Engineer: The target is the replication restart protein PriB: MVTTNRLVLSGTVCKTPVRKVSPSGIPHCQFVLEHRSTQQEAGFSRQTWCRMPIVVSGQQSQALTHSITVGSQLTVEGFISCHQGRNGLNKLVLHAEQIEFIDSGD

The starting binder is a nanobody: EVQLLESGGGEVQPGGSLRLSCAASGFTFRLNSMSWYRQAPGKQREWVSYIDIVGSTEYAESVKGRFTISRDNAKNTLYLQMSSLRAEDTAVYYCAKAPMFPRRARDESYVSVWGQGTLVTVKP

Predicted structure:
């Protein structure tokens, strides 16, 4: 059985991070990463964009997220999962296992 | 041209102390977690210590209580203070740009940039 579930996405934080604590006591930081790029597909250029909900979970991770604000440019790596809402619509979320700031000061 | 340049290595007697430095350039140091690794002759490179962007630290069991990792964000410099050195601490020590979250801190495959290394020799 293939167990790989890994997504890497770069983008800009487009909504203020929200911090919540689940009923089990696990803290979460949630934000949205807006990706825009031009990709090659079947020999043609395709402009792509998406807004990916990101969650960072766990007490040890929360202090690290305080540097993340609207406008932060990040690469996020982790796994994806769908969460079913009340109206039956699935919401795709990227669960972050690694975040790296994209430096503009090189 | 991200660079990590280690210094401070040398020869020391058992029980001695050394302080390693790692000068970082080409990236925003204060926004990046950092690690030290070491490689003894004939052995695999192993994780030694980790410090995140808010200053929280982790250590390999073999060095706990003897080594202290620290950072100076104003000087873009990572440090490793080594005390109570033993023969088994003899190795080339590497500065590494580490993953942001500590659960991947020990995973060498998540290191994005390595320094050149500085040799520490503990003489019998």
């Amino acid at each position: 059985m293939v167990t790989t579930n890994r997504l890497v996405l770069s983008g800009t934080v487009c909504k203020t991070p929200v911090r919540k604590v689940s009923p089990s006591g696990i803290p979460h930081c949630q934000f949205v990463l807006e990706h825009r790029s031009t990709q090659q597909e079947a020999g043609f250029s395709r402009q792509t964009w998406c807004r990916m909900p990101i969650v960072v979970s766990g007490q040890q991770s929360q202090a690290l997220t305080h540097s993340i604000t609207v406008g932060s440019q990040l690469t996020v790596e982790g796994f994806i999962s769908c969460h079913q809402g009340r109206n039956g619509l699935n919401k795709l979320v990227l669960h972050a296992e690694q975040i790296e700031f994209i430096d503009s000061g090189d | 041209e991200v660079q990590l340049l280690e210094s401070g290595g040398g020869e020391v007697q058992p029980g001695g102390s050394l302080r390693l430095s790692c000068a970082a350039s080409g990236f925003t140091f204060r926004l990046n977690s950092m690690s030290w690794y070491r490689q003894a002759p004939g052995k695999q490179r192993e994780w030694v210590s980790y410090i995140d962007i808010v200053g929280s630290t982790e250590y390999a069991e073999s060095v706990k209580g003897r080594f202290t990792i620290s950072r100076d964000n104003a000087k873009n410099t990572l440090y490793l203070q080594m005390s109570s050195l033993r023969a088994e601490d003899t190795a080339v020590y590497y500065c590494a740009k580490a993953p942001m979250f500590p659960r991947r801190a020990r995973d060498e495959s998540y290191v994005s940039v390595w320094g050149q290394g500085t040799l520490v020799t503990v003489k019998p």

Where do they meet?

Analyst: The binder's CDR3 lies against a target strand running from Glu97 to Phe101. CDR2 touches the target's helical Ala63 and Leu64, while CDR1 reaches its Phe101 and Asp103. Numbering is sequential along each chain, with no antibody scheme. All structures and outcomes here are computed predictions, plausible but unconfirmed by measurement.

Engineer: Take the best design so far as the baseline each time. What does binder Leu31 to Trp do in CDR1?

Analyst: It is predicted to bind worse. Leu31 rests against target Phe101, whereas the tryptophan design cannot be placed reliably. The large ring may be hard to accommodate. The baseline stays.

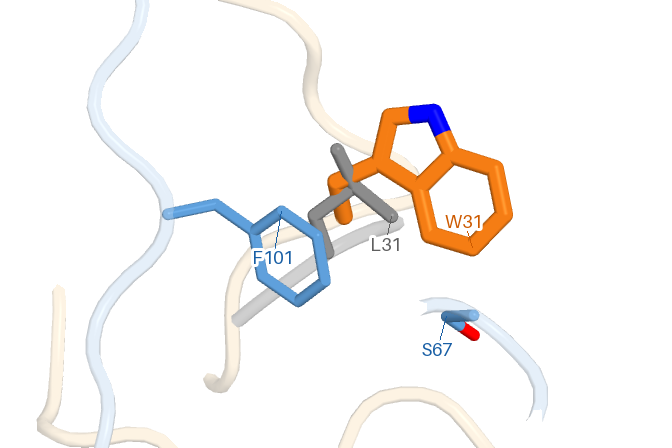
Leu31 to Trp near target Ser67 and Phe101, with the old side chain gray, the new one orange and target residues blue. Here and below, any dashes link polar atoms that lie close in one sampled model; the text follows the consensus of the predictions, so the two can differ.

Engineer: And Leu31 to Arg?

Analyst: That ranks better and becomes the baseline. Arg31 still lies against target Phe101, though binder Met100 loses contact with target Leu64. Arginine's flexible chain and charged tip can both interact with an aromatic ring, which may explain the gain.

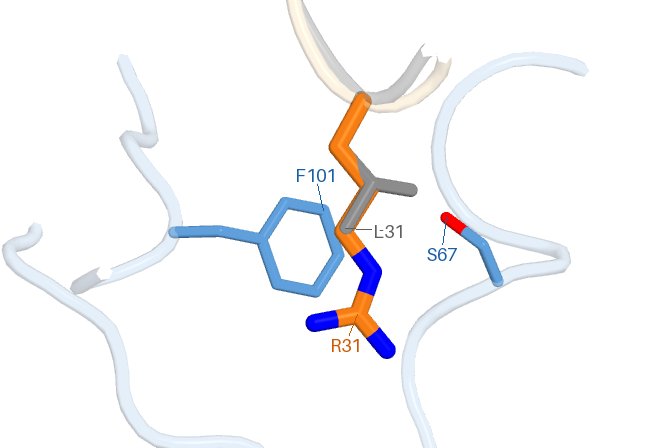
Leu31 to Arg beside target Ser67 and Phe101.

Engineer: What about Tyr110 to Arg in the binder's CDR3?

Analyst: Predicted binding is about the same, so tyrosine stays. It hydrogen-bonds to target Glu77 and touches Gln98. Arginine makes a salt bridge with Glu77 but approaches the target's positive Arg6, so attraction and repulsion may offset each other. Binder Arg103 also gains a backbone hydrogen bond to target Gln98.

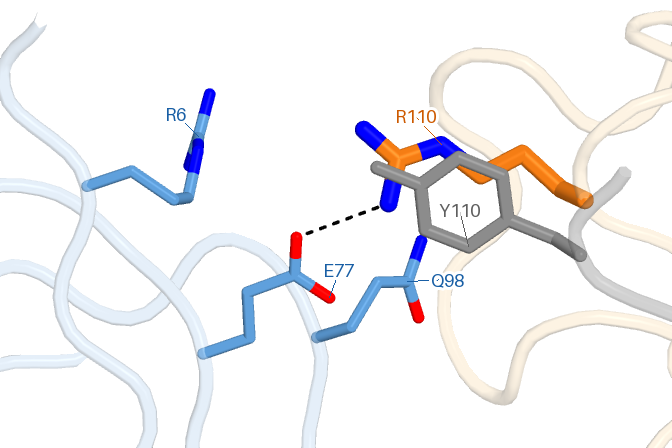
Tyr110 to Arg with target Arg6, Glu77 and Gln98.

Engineer: Suppose the binder takes Asn32 to Tyr in CDR1 and Arg104 to Thr in CDR3.

Analyst: The design ranks far worse and is dropped. Asn32 only grazes target Glu100 and Asp103, while Arg104 touches target Gln98 near the like-charged Arg6. The variant has no dependable bound arrangement, and neither substitution can be blamed alone.

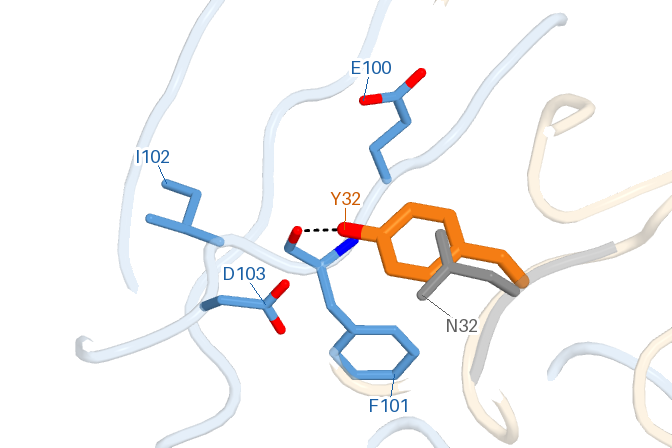
Asn32 to Tyr near target Glu100, Phe101, Ile102 and Asp103.

Engineer: How does binder Gly26 to His fare in CDR1?

Analyst: It is predicted to be tolerated, with no real gain, and is not kept. Glycine has no lasting target contact, and histidine adds a hydrogen bond to target Asp106. That residue ends the chain, where mobility and competing water may make a bond worth little.

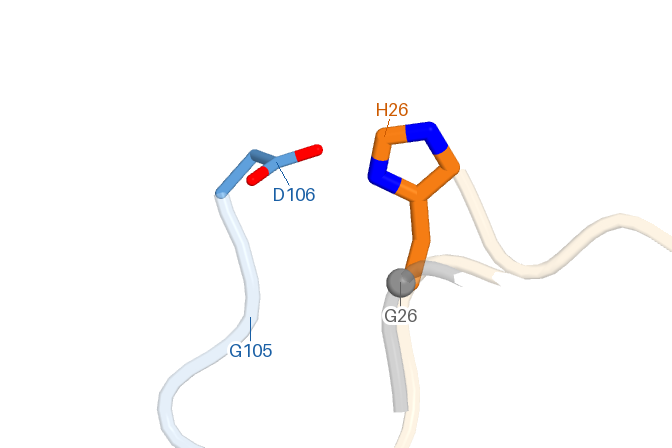
Gly26 to His beside target Gly105 and Asp106.

Engineer: And Asp52 to Met in the binder's CDR2?

Analyst: Predicted binding is far weaker, so aspartate remains. Asp52 sits against target Leu64, and with methionine the binder's placement becomes uncertain. A hydrophobic side chain would seem a natural partner for leucine, so the contacts do not explain this loss.

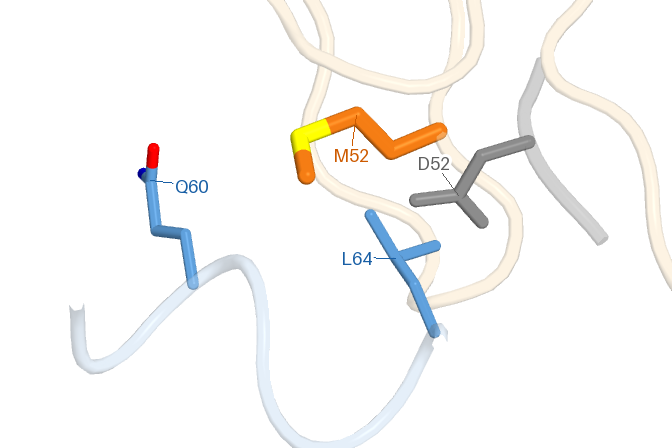
Asp52 to Met near target Gln60 and Leu64.

Engineer: What happens with Met100 to Phe plus Arg104 to Pro in CDR3?

Analyst: Together they are predicted to be very damaging, and the baseline holds. Binder Met100 makes a backbone hydrogen bond to target Gln98 and leans on Ile99 and Phe101, while binder Arg104 touches Gln98. No trustworthy complex emerges afterward. Proline could distort the loop, but this design cannot separate the two effects.

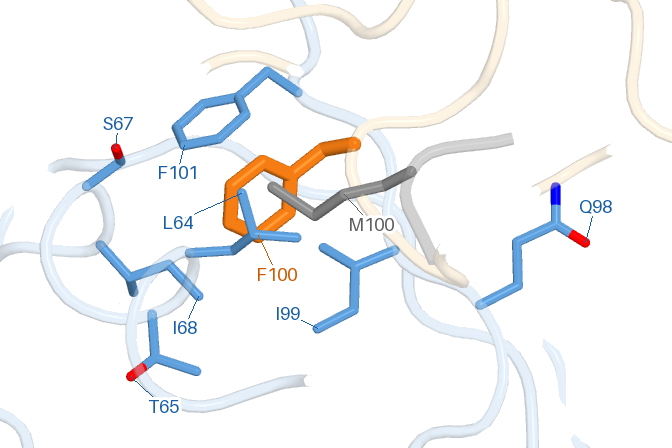
Met100 to Phe among target Leu64, Ile68, Gln98, Ile99 and Phe101.

Engineer: What about the neighbouring binder substitution, Pro99 to His?

Analyst: It is far inferior by the score and is discarded. Pro99 nestles against target Gln98, while the histidine design finds no convincing position. Proline's restricted backbone may help shape CDR3, or histidine may simply fit poorly.

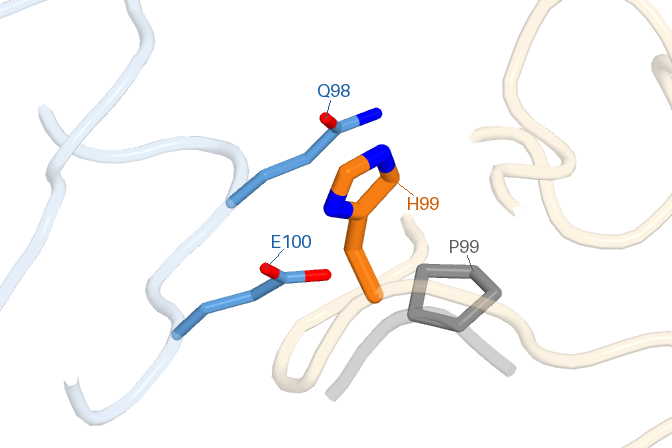
Pro99 to His beside target Gln98 and Glu100.

Engineer: How about Arg31 to Gln in CDR1 with Lys97 to Ile in CDR3?

Analyst: That pair is predicted to bind far worse, so neither is adopted. Binder Arg31 contacts target Phe101, and binder Lys97 forms a salt bridge with target Glu100. The new contacts are too uncertain to describe. Removing positive charges near an acidic stretch may hurt, though each substitution's share is unknown.

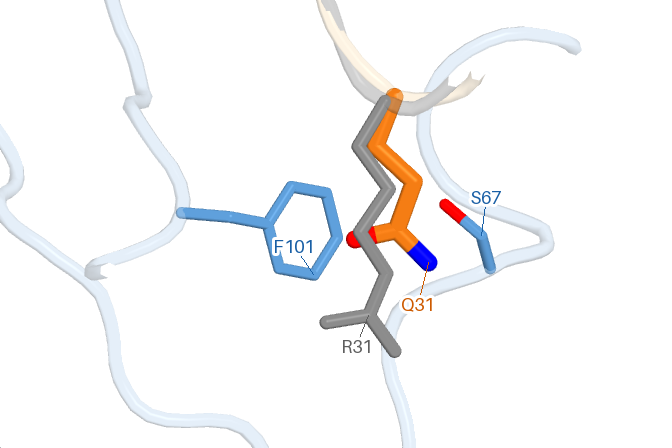
Arg31 to Gln near target Ser67 and Phe101, with the variant laid onto the earlier design's pose.

Engineer: And binder Pro102 to Thr with Ala105 to Pro, both in CDR3?

Analyst: This design ranks far better, and both join Arg31 in the baseline. Pro102 skims target Leu64, whereas Thr102 skims Glu97 and Gln98. Position 105 has no stable contact before or after.

The larger changes are nearby. Binder Met100 gains a backbone-to-backbone hydrogen bond with target Ile99 and reaches Ile68, and binder Pro99 now touches target Glu100. Binder Met100 and Phe101 lose backbone hydrogen bonds to target Gln98, and binder Tyr110 loses its bond to target Glu77. The pair may reshape the loop to fit the strand more closely.

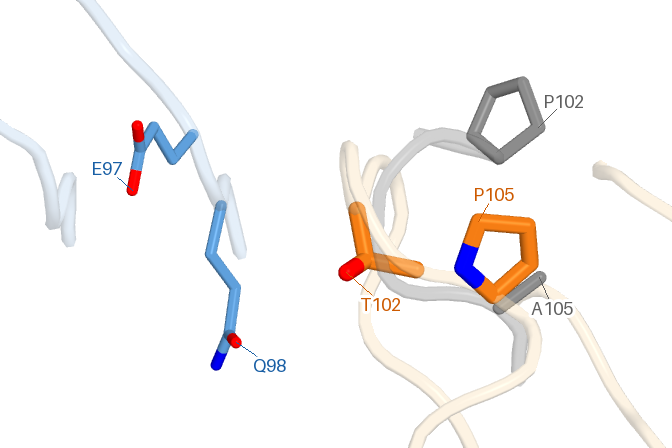
Pro102 to Thr and Ala105 to Pro near target Glu97 and Gln98, with the old binder laid onto the new pose.

Engineer: What follows from Asn32 to Lys in CDR1 and Arg103 to His in CDR3?

Analyst: Weaker predicted binding, so the baseline stands. Binder Asn32 has no persistent contact, and lysine adds a salt bridge to target Glu100. Binder His103 keeps arginine's packing and backbone pairing with target Glu97, but trades hydrogen bonds to the backbones of target Ser57 and Ala96 for another to Glu97. Losing arginine's reach may outweigh the new bridge, though neither change is isolated.

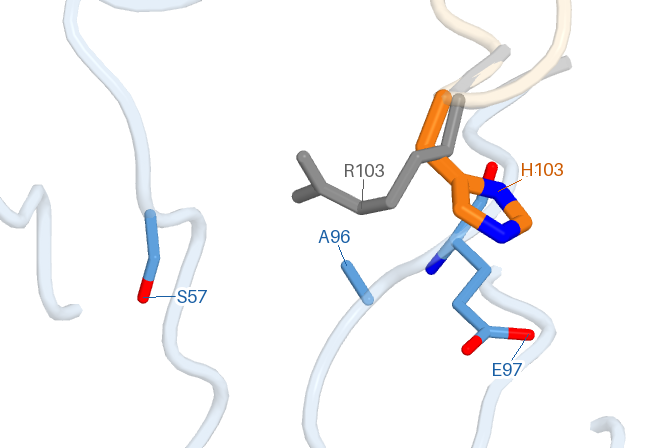
Arg103 to His with target Ser57, Ala96 and Glu97.

Engineer: What does binder Tyr110 to Arg do on this baseline?

Analyst: It ranks about level and is left out. Tyrosine now only brushes target Gln98. Arginine hydrogen-bonds to it and forms a salt bridge with target Glu77, but these may barely repay the cost of displacing water.

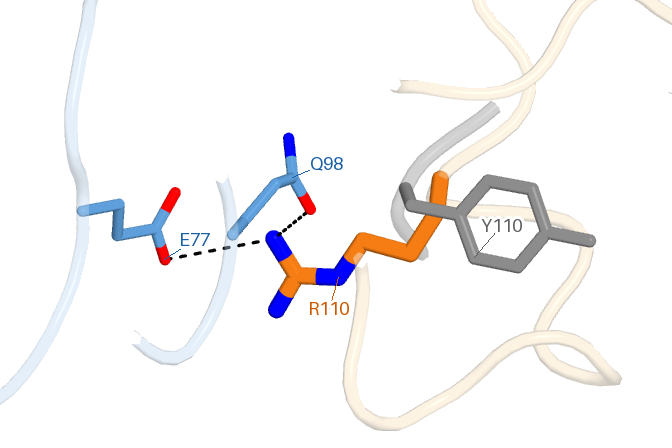
Tyr110 to Arg beside target Glu77 and Gln98.

Engineer: And Lys97 to Asn with Met100 to Trp in CDR3?

Analyst: By the score it is far inferior, and both are rejected. Binder Lys97 lightly touches target Glu100, and asparagine loses that contact. Trp100 retains methionine's contacts with target Leu64, Ile68, Ile99 and Phe101, including the backbone bond, while binder Asp52 parts from Leu64. Tryptophan's bulk or the lost charge could be responsible, but the contacts do not settle it.

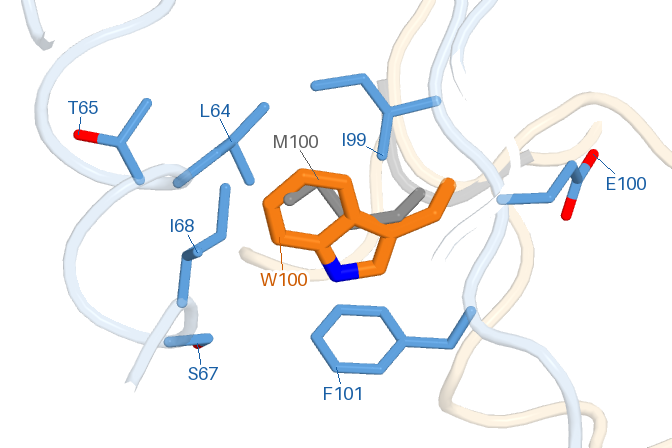
Met100 to Trp among target Leu64, Ile68, Ile99 and Phe101.

Engineer: What about binder Met100 to Phe alone?

Analyst: It is predicted to be advantageous and enters the baseline. Phenylalanine keeps those same hydrophobic partners and the backbone bond to target Ile99, and also reaches target Ser67, although binder Asp52 loses contact with Leu64. Its flat ring may fill the space between helix and strand more fully. This casts suspicion on Arg104 to Pro in the earlier pairing, but the surrounding loop also differs now.

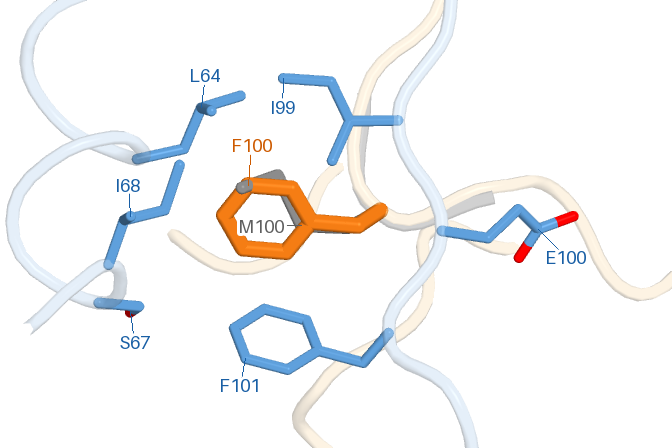
Met100 to Phe among target Leu64, Ser67, Ile68, Ile99 and Phe101.

Engineer: How does binder Glu58 to Leu fare in CDR2?

Analyst: Predicted binding is essentially unchanged, and glutamate stays. Neither side chain consistently engages the target, which probably explains the indifference.

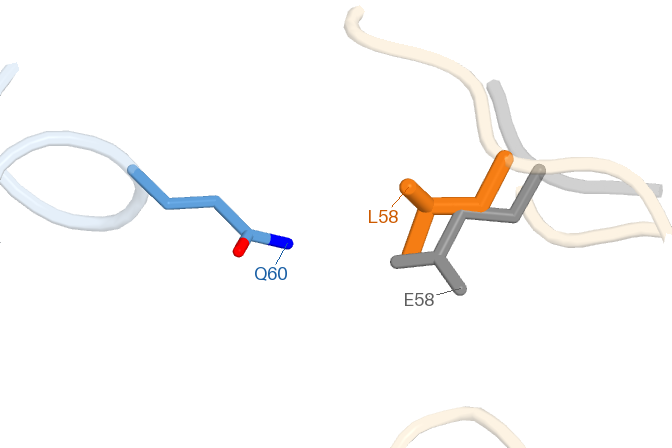
Glu58 to Leu with target Gln60.

Engineer: And binder Tyr110 to Arg with Phe100 in place?

Analyst: It again ranks about the same and is not carried forward. A glancing contact with target Gln98 becomes a hydrogen bond, and a salt bridge forms with target Glu77, close to the like charge of Arg6. Extra polar contacts here seem to add little.

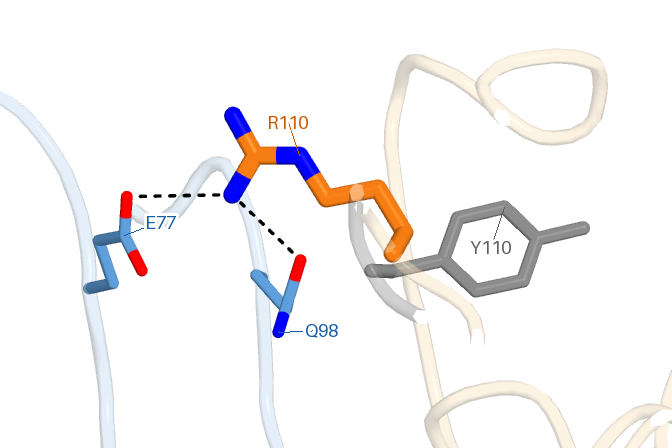
Tyr110 to Arg near target Arg6, Glu77 and Gln98.

Engineer: Which design is best overall?

Analyst: The one combining Leu31 to Arg, Met100 to Phe, Pro102 to Thr and Ala105 to Pro. It ranks far better than the start, and its interface is predicted with confidence. Its sequence is: EVQLLESGGGEVQPGGSLRLSCAASGFTFRRNSMSWYRQAPGKQREWVSYIDIVGSTEYAESVKGRFTISRDNAKNTLYLQMSSLRAEDTAVYYCAKAPFFTRRPRDESYVSVWGQGTLVTVKP

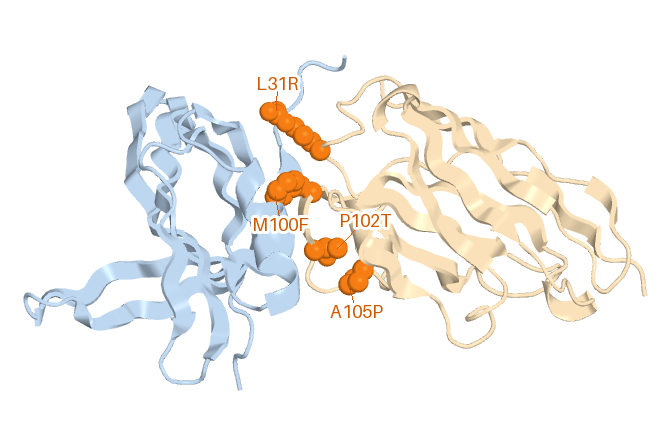
The final complex, with the target pale blue, the binder pale orange and side chains that differ from the start as orange spheres.

Engineer: So what does this target want from a binder?

Analyst: The predictions favor a CDR3 that pairs with the target's strand and covers the adjoining hydrophobic surface. Binder Phe100 and Phe101 supply aromatic packing around target Leu64 and Ile99, and both bond to Ile99's backbone. Binder Arg103 adds backbone pairing and a salt bridge with target Glu97. Pro99, along with the Thr102 and Pro105 combination, appears to support that loop shape.

At the edges, they favor binder Arg31 against target Phe101, polar Thr28 bonding to target Asp103, and hydrophobic Ile53 and Val54 on target Leu64.

They disfavor tryptophan at binder position 31, methionine at 52 and histidine at 99. Replacing Lys97 or Arg104, or putting tryptophan at 100, also looks risky, though that evidence comes only from paired substitutions. Added polar contacts at 26 and 110 bring no clear predicted benefit.